# Side-chain replacements in a nanobody directed at thioredoxin

The target, thioredoxin, has the sequence: MSEIILTEDNFDNEVLQSDVPVLVDFWAPWCGPCRVQGPIIEELAKDMAGKPAKIGKLNVDEHNAISTKYDILSIPTLGIFKGGQMVEQFVGVQAKDKLQAALEKHA

The starting binder is a nanobody with the sequence: EVQLVESGGGLVQAGGSLRLSCAASGSTLSKGTNRWYRQAPGKQRELVASITSSGRTNYVDSVKGRFTISRDNAENTLYLQMNSLKPEDTAVYYCWDLSANYLGQGYWGQGTQVTVSS

Predicted complex (target, then binder):
Amino acid sequence: MSEIILTEDNFDNEVLQSDVPVLVDFWAPWCGPCRVQGPIIEELAKDMAGKPAKIGKLNVDEHNAISTKYDILSIPTLGIFKGGQMVEQFVGVQAKDKLQAALEKHA
Amino acid sequence: EVQLVESGGGLVQAGGSLRLSCAASGSTLSKGTNRWYRQAPGKQRELVASITSSGRTNYVDSVKGRFTISRDNAENTLYLQMNSLKPEDTAVYYCWDLSANYLGQGYWGQGTQVTVSS
């Protein structure tokens, strides 16, 4: 499974209406630590293939309505969404195993 | 060190206008995302408007059509033009910068008071 490219247009459908937990990577291309996080998210998406979870990323520089709605005050920020709400938030670069455990917790 | 200094607040009658400024040093505003927030007494801070590095803007519904966020990249200054002011707009207004110079960390200004009388 590859990560979903999230936008202002698809966020509600892909994330808020999802029946499974969704990990969202809030990032921007000018953000150095975000470039460290990106490959980790890519690898996690491969590891979660066929499992009840979704992985997506949202460019806060292009889709700022979403980042402002969830008051994202630094990047990278990893949010786990379930049931239409952000249920966990991690600020800064996060390890794959930690994010995987958090997704499984909310499955 | 990032410093954000707001100015242009004051007392104004309902229906009036004010232009807030936020002068930045230590961070290049055009390389990141910048926002105006406000906080009324006894209330939580709320977003007012945002502008991205590419110049895309977003506003909360309560200010759409009345407020305009803009940025002067040469002066490294963020603006909020506030028109048709209402008493409900009374708050301390804060400038905020998600700084590319500091790897995506957010920085706050000290705030400027806007008071709208009926």

The site on thioredoxin combines loop residues (Trp30, Cys31, Val60, Asp61 and Asp71 to Ile75) with helical ones (Gly32, Pro33, Asn64, Ala65, Ser67 and Thr68). Numbering is sequential along each chain and follows no antibody scheme. All structures and changes in binding described here are computational predictions, not observations.

Every replacement is made in the binder. Each mutant is compared with the parent sequence, meaning the best design up to that point.

## Proline in place of Thr33

In CDR1, Thr33 hydrogen-bonds to the target's Asp61. Proline here is predicted to stabilize the complex, and the mutant becomes the parent sequence. The ring only grazes the target's Val60, Asp61 and Asn64, while binder Thr52 and Ser53 lose their contacts with Asp61. These changes do not explain the gain, although proline may stiffen the loop usefully.

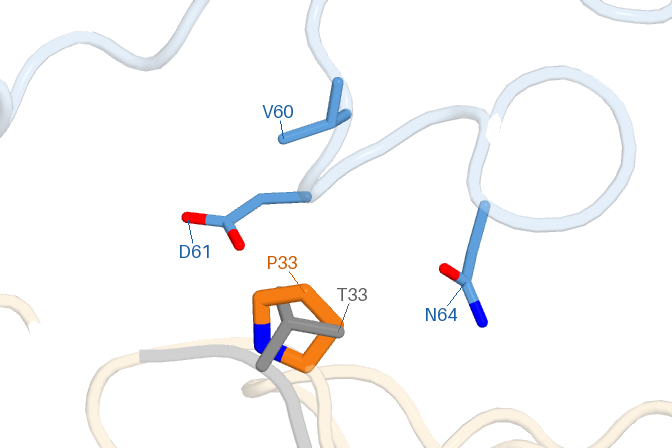
Proline in place of binder Thr33 near Val60, Asp61 and Asn64, with the old side chain gray, the new one orange and target residues blue. These views use one predicted model apiece and draw its polar contacts as dashes; a bond that most other predictions lack is treated as absent in the text.

## Alanine in place of Gly104 and serine in place of Gly106

These CDR3 glycines form backbone-to-backbone hydrogen bonds, Gly104 with the target's Ile75 and Gly106 with its Leu73. Replacing both is predicted to destabilize the complex severely, and no reliable binding geometry emerges. Side chains may obstruct the close approach of the backbones, but neither replacement can be singled out.

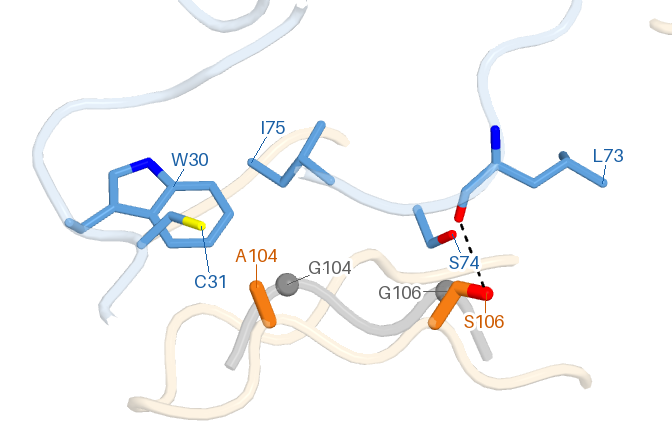
Alanine and serine in place of Gly104 and Gly106, beside the target's Leu73, Ser74 and Ile75.

## Glutamate in place of Gly32 and valine in place of Leu98

The binder's Gly32 (CDR1) skims the target's Asp61, while Leu98 (CDR3) rests against its Trp30, Ser74 and Ile75. A large destabilization is predicted for the pair, with the binder's placement left uncertain. Glutamate could repel Asp61, valine could be too short to fill leucine's space, or both.

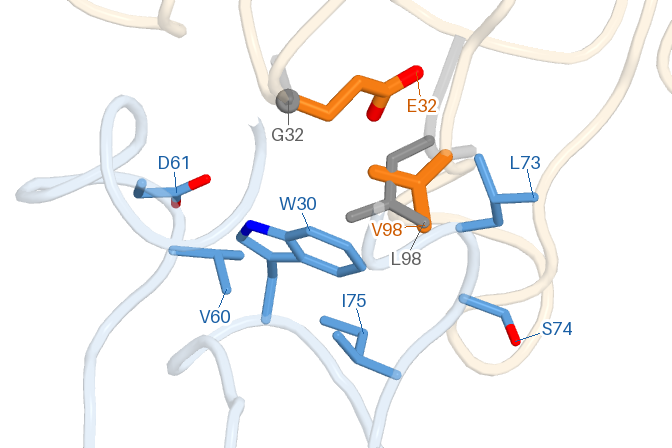
Glutamate and valine in place of binder Gly32 and Leu98, with the target's Trp30, Asp61, Ser74 and Ile75.

## Aspartate in place of Gly106

This replacement alters only the glycine bonded to the backbone of target Leu73. It is predicted to destabilize the complex. Asp106 lies against Leu73 without that hydrogen bond, and a new contact between binder Tyr102 and target Gly32 apparently fails to compensate.

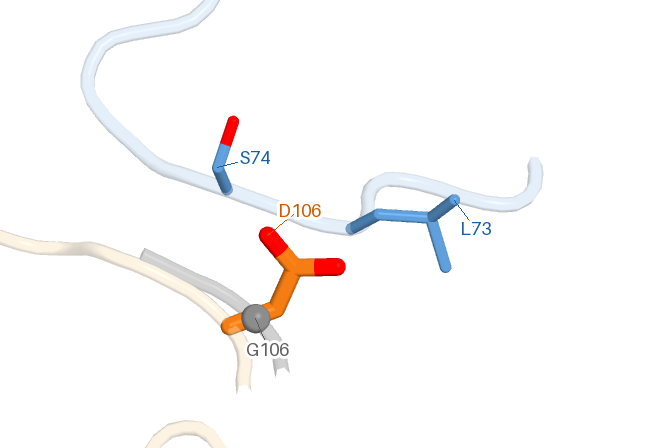
Aspartate in place of Gly106, next to the target's Leu73 and Ser74.

## Serine in place of Arg56 and glutamate in place of Gly104

Arg56 in CDR2 hydrogen-bonds to the backbone of target Glu62, and Gly104 to that of target Ile75. The double mutant is predicted to be far less stable in complex and has no dependable docked structure. Glutamate may fit poorly where the backbones meet, although the replacements are not separated here.

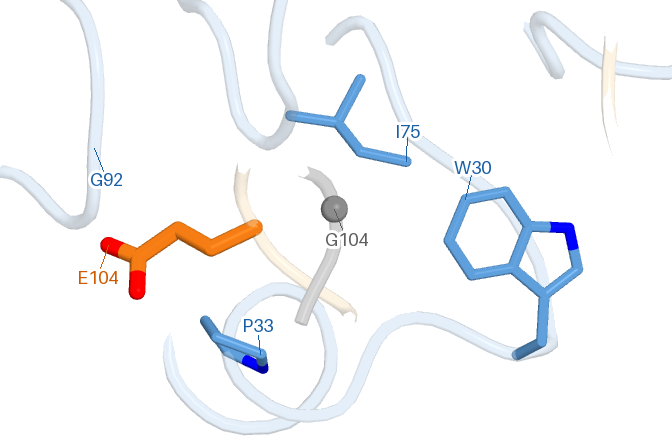
Glutamate in place of Gly104, near the target's Trp30, Pro33 and Ile75.

## Leucine in place of Gly104

Here the backbone partner of target Ile75 is replaced alone. Leucine is predicted to destabilize the complex greatly, and the binder can no longer be positioned with confidence. As leucine is uncharged, the likely problem is bulk, or loss of a backbone conformation that glycine permits.

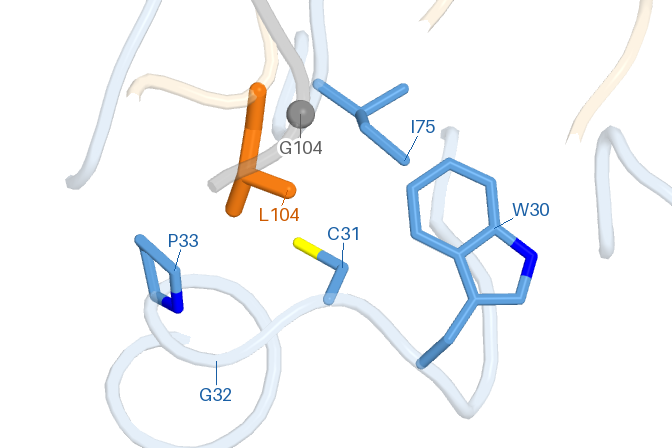
Leucine in place of Gly104, among the target's Trp30, Cys31, Gly32, Pro33 and Ile75.

## Valine in place of Ala100

Ala100 in CDR3 sits against the target's Trp30. Valine is predicted to destabilize the complex. It still meets Trp30, but binder Leu98 loses contact with target Ser74, suggesting that the branched side chain nudges the loop out of position.

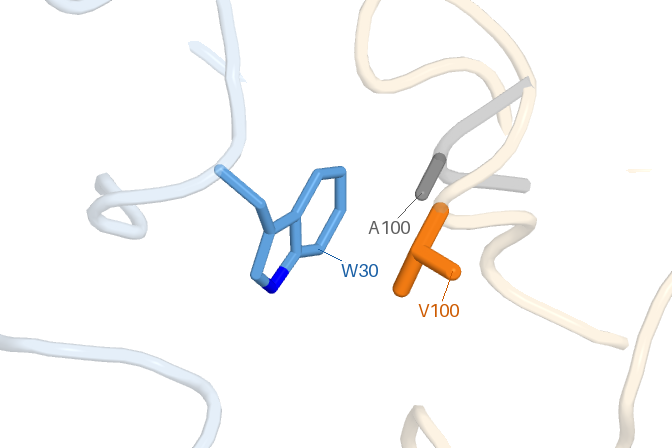
Valine in place of Ala100, against the target's Trp30.

## Phenylalanine in place of Gly104

This mutant puts an aromatic ring on the residue that pairs with the backbone of target Ile75. The predicted destabilization is large, and no credible pose is found. As with leucine, the position appears unable to accommodate a bulky side chain.

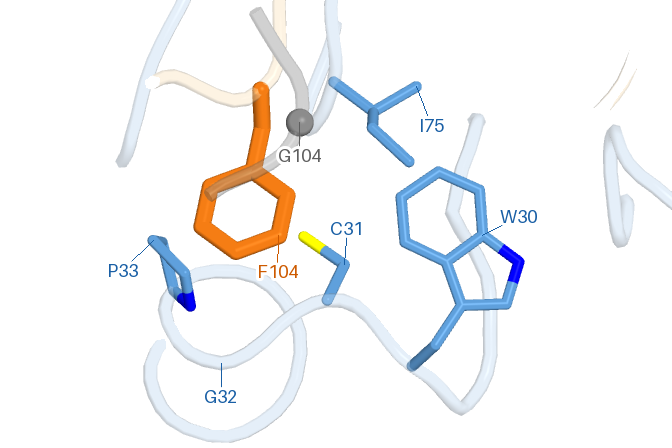
Phenylalanine in place of Gly104, near the target's Trp30, Pro33 and Ile75.

## Tryptophan in place of Arg35 and serine in place of Gly106

Arg35 in CDR1 contacts target Thr68 and hydrogen-bonds to the backbone of target Ile72, while Gly106 pairs with target Leu73. Together the replacements are predicted to destabilize the complex sharply, leaving its geometry unresolved. Tryptophan lacks arginine's charge and flexible reach, but serine may also disturb the backbone pairing.

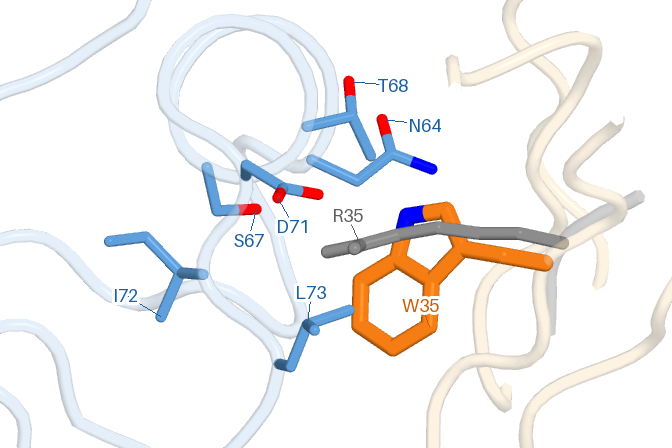
Tryptophan in place of Arg35, with the target's Thr68, Asp71, Ile72 and Leu73.

## Serine in place of Ala100

Serine adds a hydroxyl to the alanine that touches target Trp30. Predicted stability is essentially unchanged, and the parent sequence is retained. The Trp30 contact persists, so, given the valine result, small size seems to matter more here than polarity.

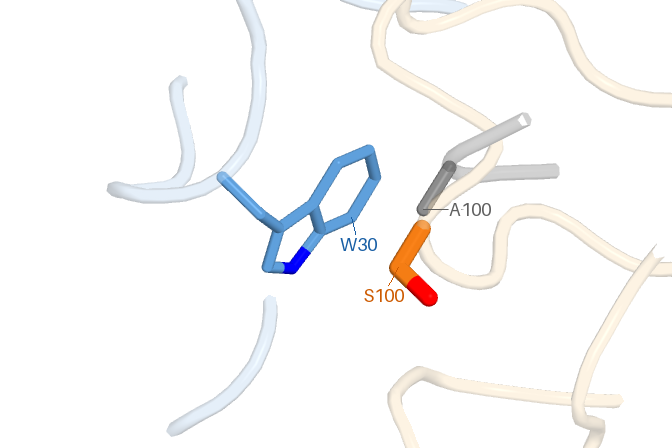
Serine in place of Ala100, beside the target's Trp30.

## Arginine in place of Ser50 and tyrosine in place of Arg56

Within CDR2, Ser50 hydrogen-bonds to the target's Asn64 and Arg56 to the backbone of its Glu62. This pair is predicted to destabilize the complex markedly and yields no trustworthy pose. Arginine may be too large for serine's space, though a contribution from tyrosine cannot be excluded.

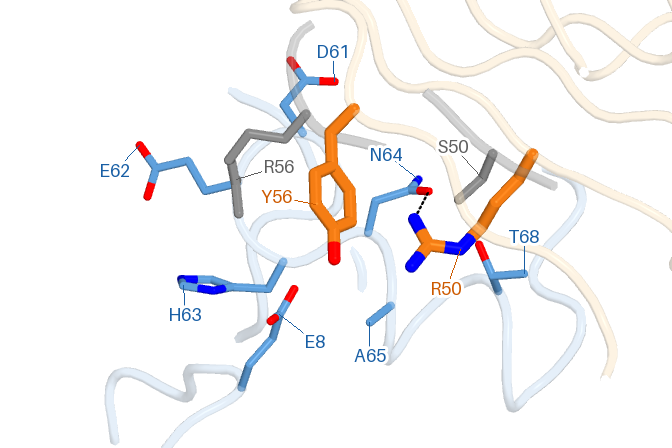
Arginine and tyrosine in place of Ser50 and Arg56, near the target's Glu62, Asn64 and Thr68.

## Alanine in place of Thr52 and serine in place of Arg56

Thr52 in CDR2 lies against target Asn64, and Arg56 bonds to the backbone of target Glu62. Shortening both is predicted to stabilize the complex, and this mutant becomes the parent sequence. Ala52 keeps the Asn64 contact, Ser56 just brushes that residue, and binder Ser50 gains a hydrogen bond to target Thr68. Smaller side chains may let CDR2 settle closer. The tolerance of Ser56 also points to Glu104 as the earlier liability.

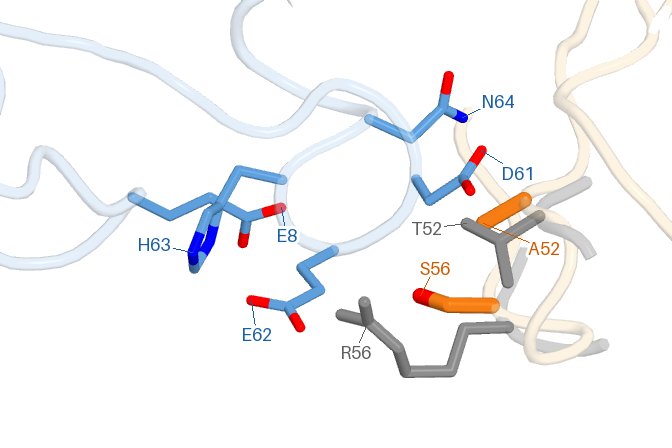
Alanine and serine in place of Thr52 and Arg56, with the target's Asp61, Glu62 and Asn64.

## Threonine in place of Ala52

This replacement restores threonine at the contact with target Asn64 while keeping Ser56. The reversal is predicted to destabilize the complex. Thr52 still touches Asn64, but binder Arg35 loses a salt bridge to target Asp71, Ser50 its bond to target Thr68, and Asn58 its contact with target Ala65. Alanine therefore appears to help in its own right, probably by letting neighboring residues seat properly.

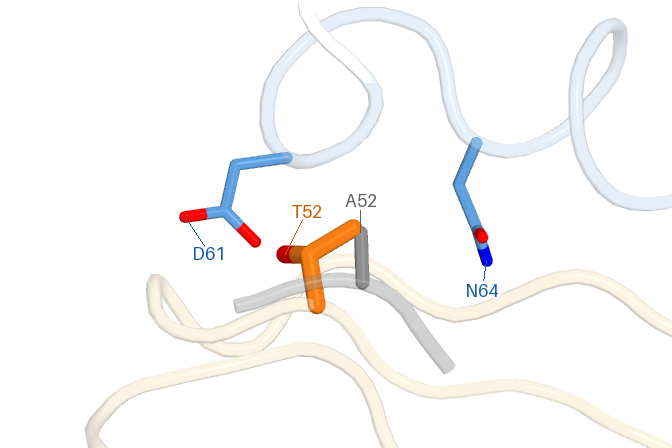
Threonine in place of Ala52, near the target's Asp61 and Asn64.

## Tryptophan in place of Leu103

Leu103 in CDR3 makes only glancing contact with the target's Pro33 and Ile75. Tryptophan leaves predicted stability about the same and is not adopted. Its ring rests on target Pro33, and binder Tyr102 meets target Gly32, so there seems to be room here but little to gain.

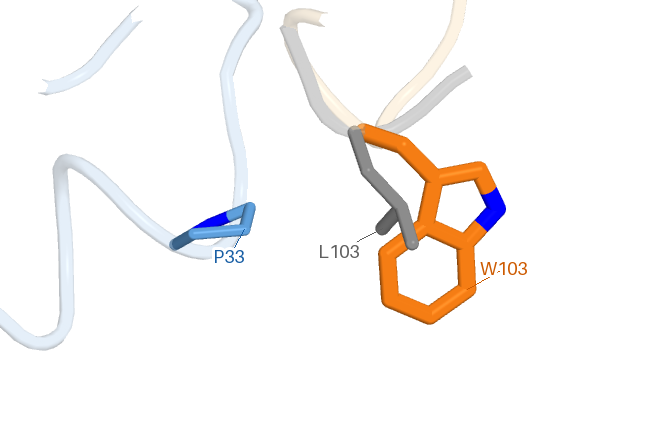
Tryptophan in place of Leu103, beside the target's Pro33.

## Arginine in place of Lys31

Lys31 in CDR1 lightly touches the target's Trp30 and Asp61. With arginine, no appreciable change in stability is predicted, and lysine stays. Arg31 and binder Ser99 both come against Trp30, but these contacts appear to add little.

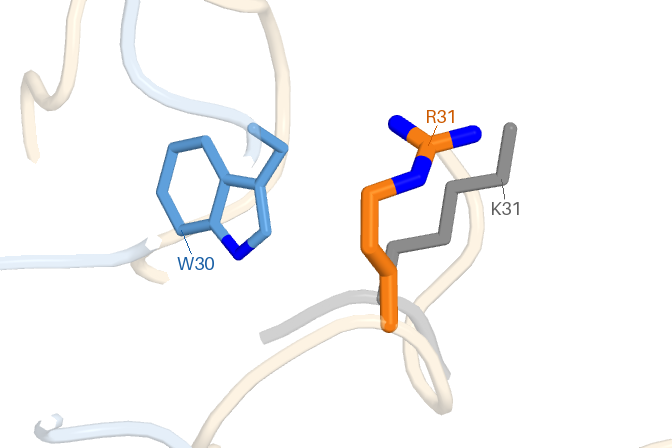
Arginine in place of Lys31, next to the target's Trp30.

## Tyrosine in place of Asn58

Asn58 in CDR2 rests on the target's Ala65. Tyrosine is predicted neither to stabilize nor to destabilize the complex noticeably, so the parent sequence stands. The ring reaches target Thr68 as well as Ala65, suggesting that wider coverage alone is of little use here.

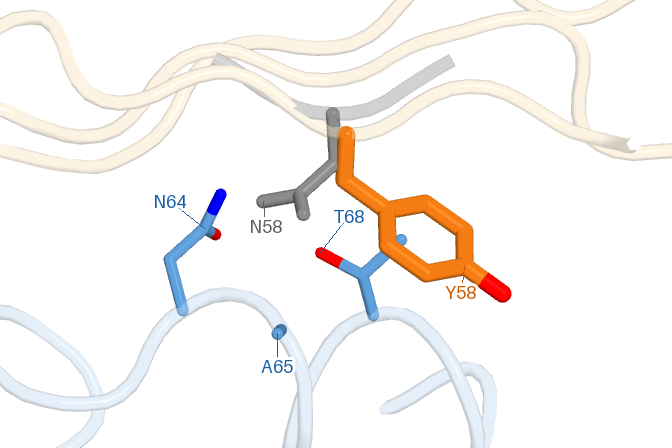
Tyrosine in place of Asn58, with the target's Asn64, Ala65 and Thr68.

## Glutamate in place of Asn58

The same contact with target Ala65 now receives an acidic side chain. Glutamate is predicted to stabilize the complex and is carried into the parent sequence. It keeps the Ala65 contact, while the binder's framework Tyr37 gains one with target Leu73. Glu58 forms no salt bridge with the target, and its own contacts leave the benefit unexplained.

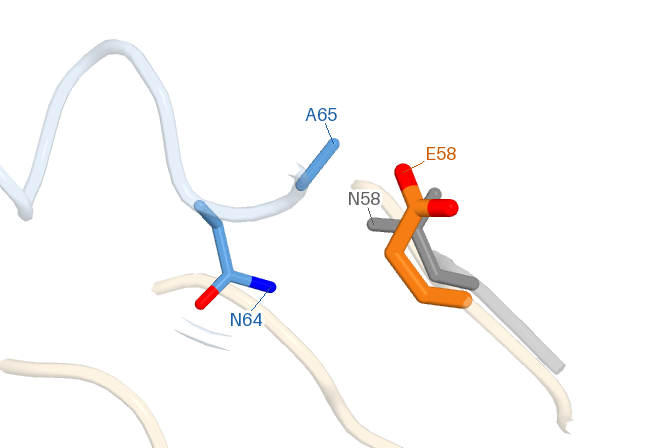
Glutamate in place of Asn58, near the target's Asn64 and Ala65.

## Lysine in place of Arg35 and leucine in place of Ser50

Arg35 forms a salt bridge with target Asp71 and bonds to the backbone of target Ile72. Ser50 hydrogen-bonds to the target's Asn64 and Thr68. A severe destabilization is predicted for the double mutant, which cannot be docked reliably. Lysine keeps the charge but offers fewer hydrogen bonds, and leucine has no hydroxyl, so either could be responsible.

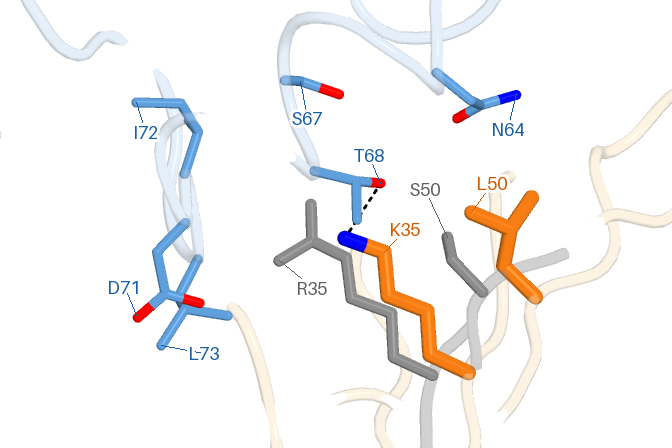
Lysine and leucine in place of Arg35 and Ser50, with the target's Asn64, Thr68, Asp71 and Ile72.

## Leucine in place of Gly106

A hydrophobic side chain is placed on the backbone partner of target Leu73. This is predicted to destabilize the complex. Leu106 touches Leu73 without the backbone bond, and the backbone bonds from binder Tyr102 and Gly104 to target Gly32 and Ile75 also disappear. Binder Lys31, Pro33 and Arg35 gain contacts with target Trp30, Asn64 and Ser67, respectively, suggesting a shifted pose. As with aspartate, side-chain contact seems a poor substitute for backbone pairing.

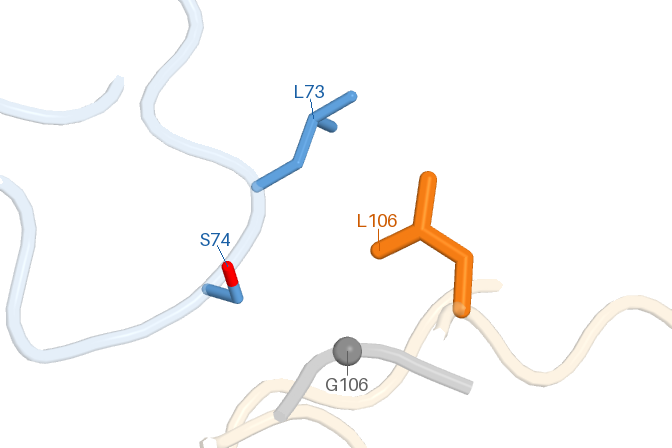
Leucine in place of Gly106 near the target's Leu73 and Ser74, with the old binder overlaid on the new pose.

## The resulting design and the requirements of the site

The best design carries Pro33, Ala52, Ser56 and Glu58. It is predicted to form a far more stable complex than the starting nanobody, with a confidently modelled interface.

Its sequence is: EVQLVESGGGLVQAGGSLRLSCAASGSTLSKGPNRWYRQAPGKQRELVASIASSGSTEYVDSVKGRFTISRDNAENTLYLQMNSLKPEDTAVYYCWDLSANYLGQGYWGQGTQVTVSS

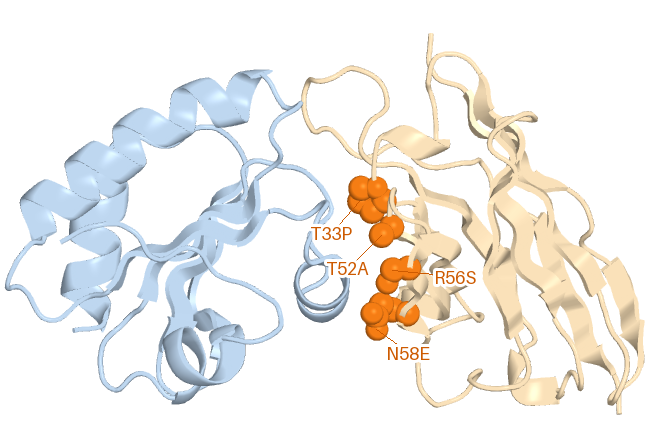
The final complex, with thioredoxin pale blue, the binder pale orange and side chains that differ from the start as orange spheres.

The predictions favor a CDR3 that pairs its backbone with the target's Leu73 and Ile75 through glycines at 106 and 104. Hydrophobic contacts surround this pairing: binder Tyr37, Trp96 and Trp108 meet target Leu73, and Leu98 meets target Trp30 and Ile75. Binder position 100 suits a small residue, alanine or serine.

On the polar side, the favored designs keep Arg35 for the target's Asp71 and Ile72, and Ser50 for its Asn64 and Thr68, although these, like Leu98, are only ever replaced in pairs. The predictions also prefer proline at binder position 33, alanine at 52 and glutamate at 58, with serine acceptable at 56. They argue against side chains at 104 or 106, especially bulky ones at 104, and against the branching of threonine at 52 or valine at 100. Larger side chains at 31 and 103, or an aromatic ring at 58, add contact without predicted benefit.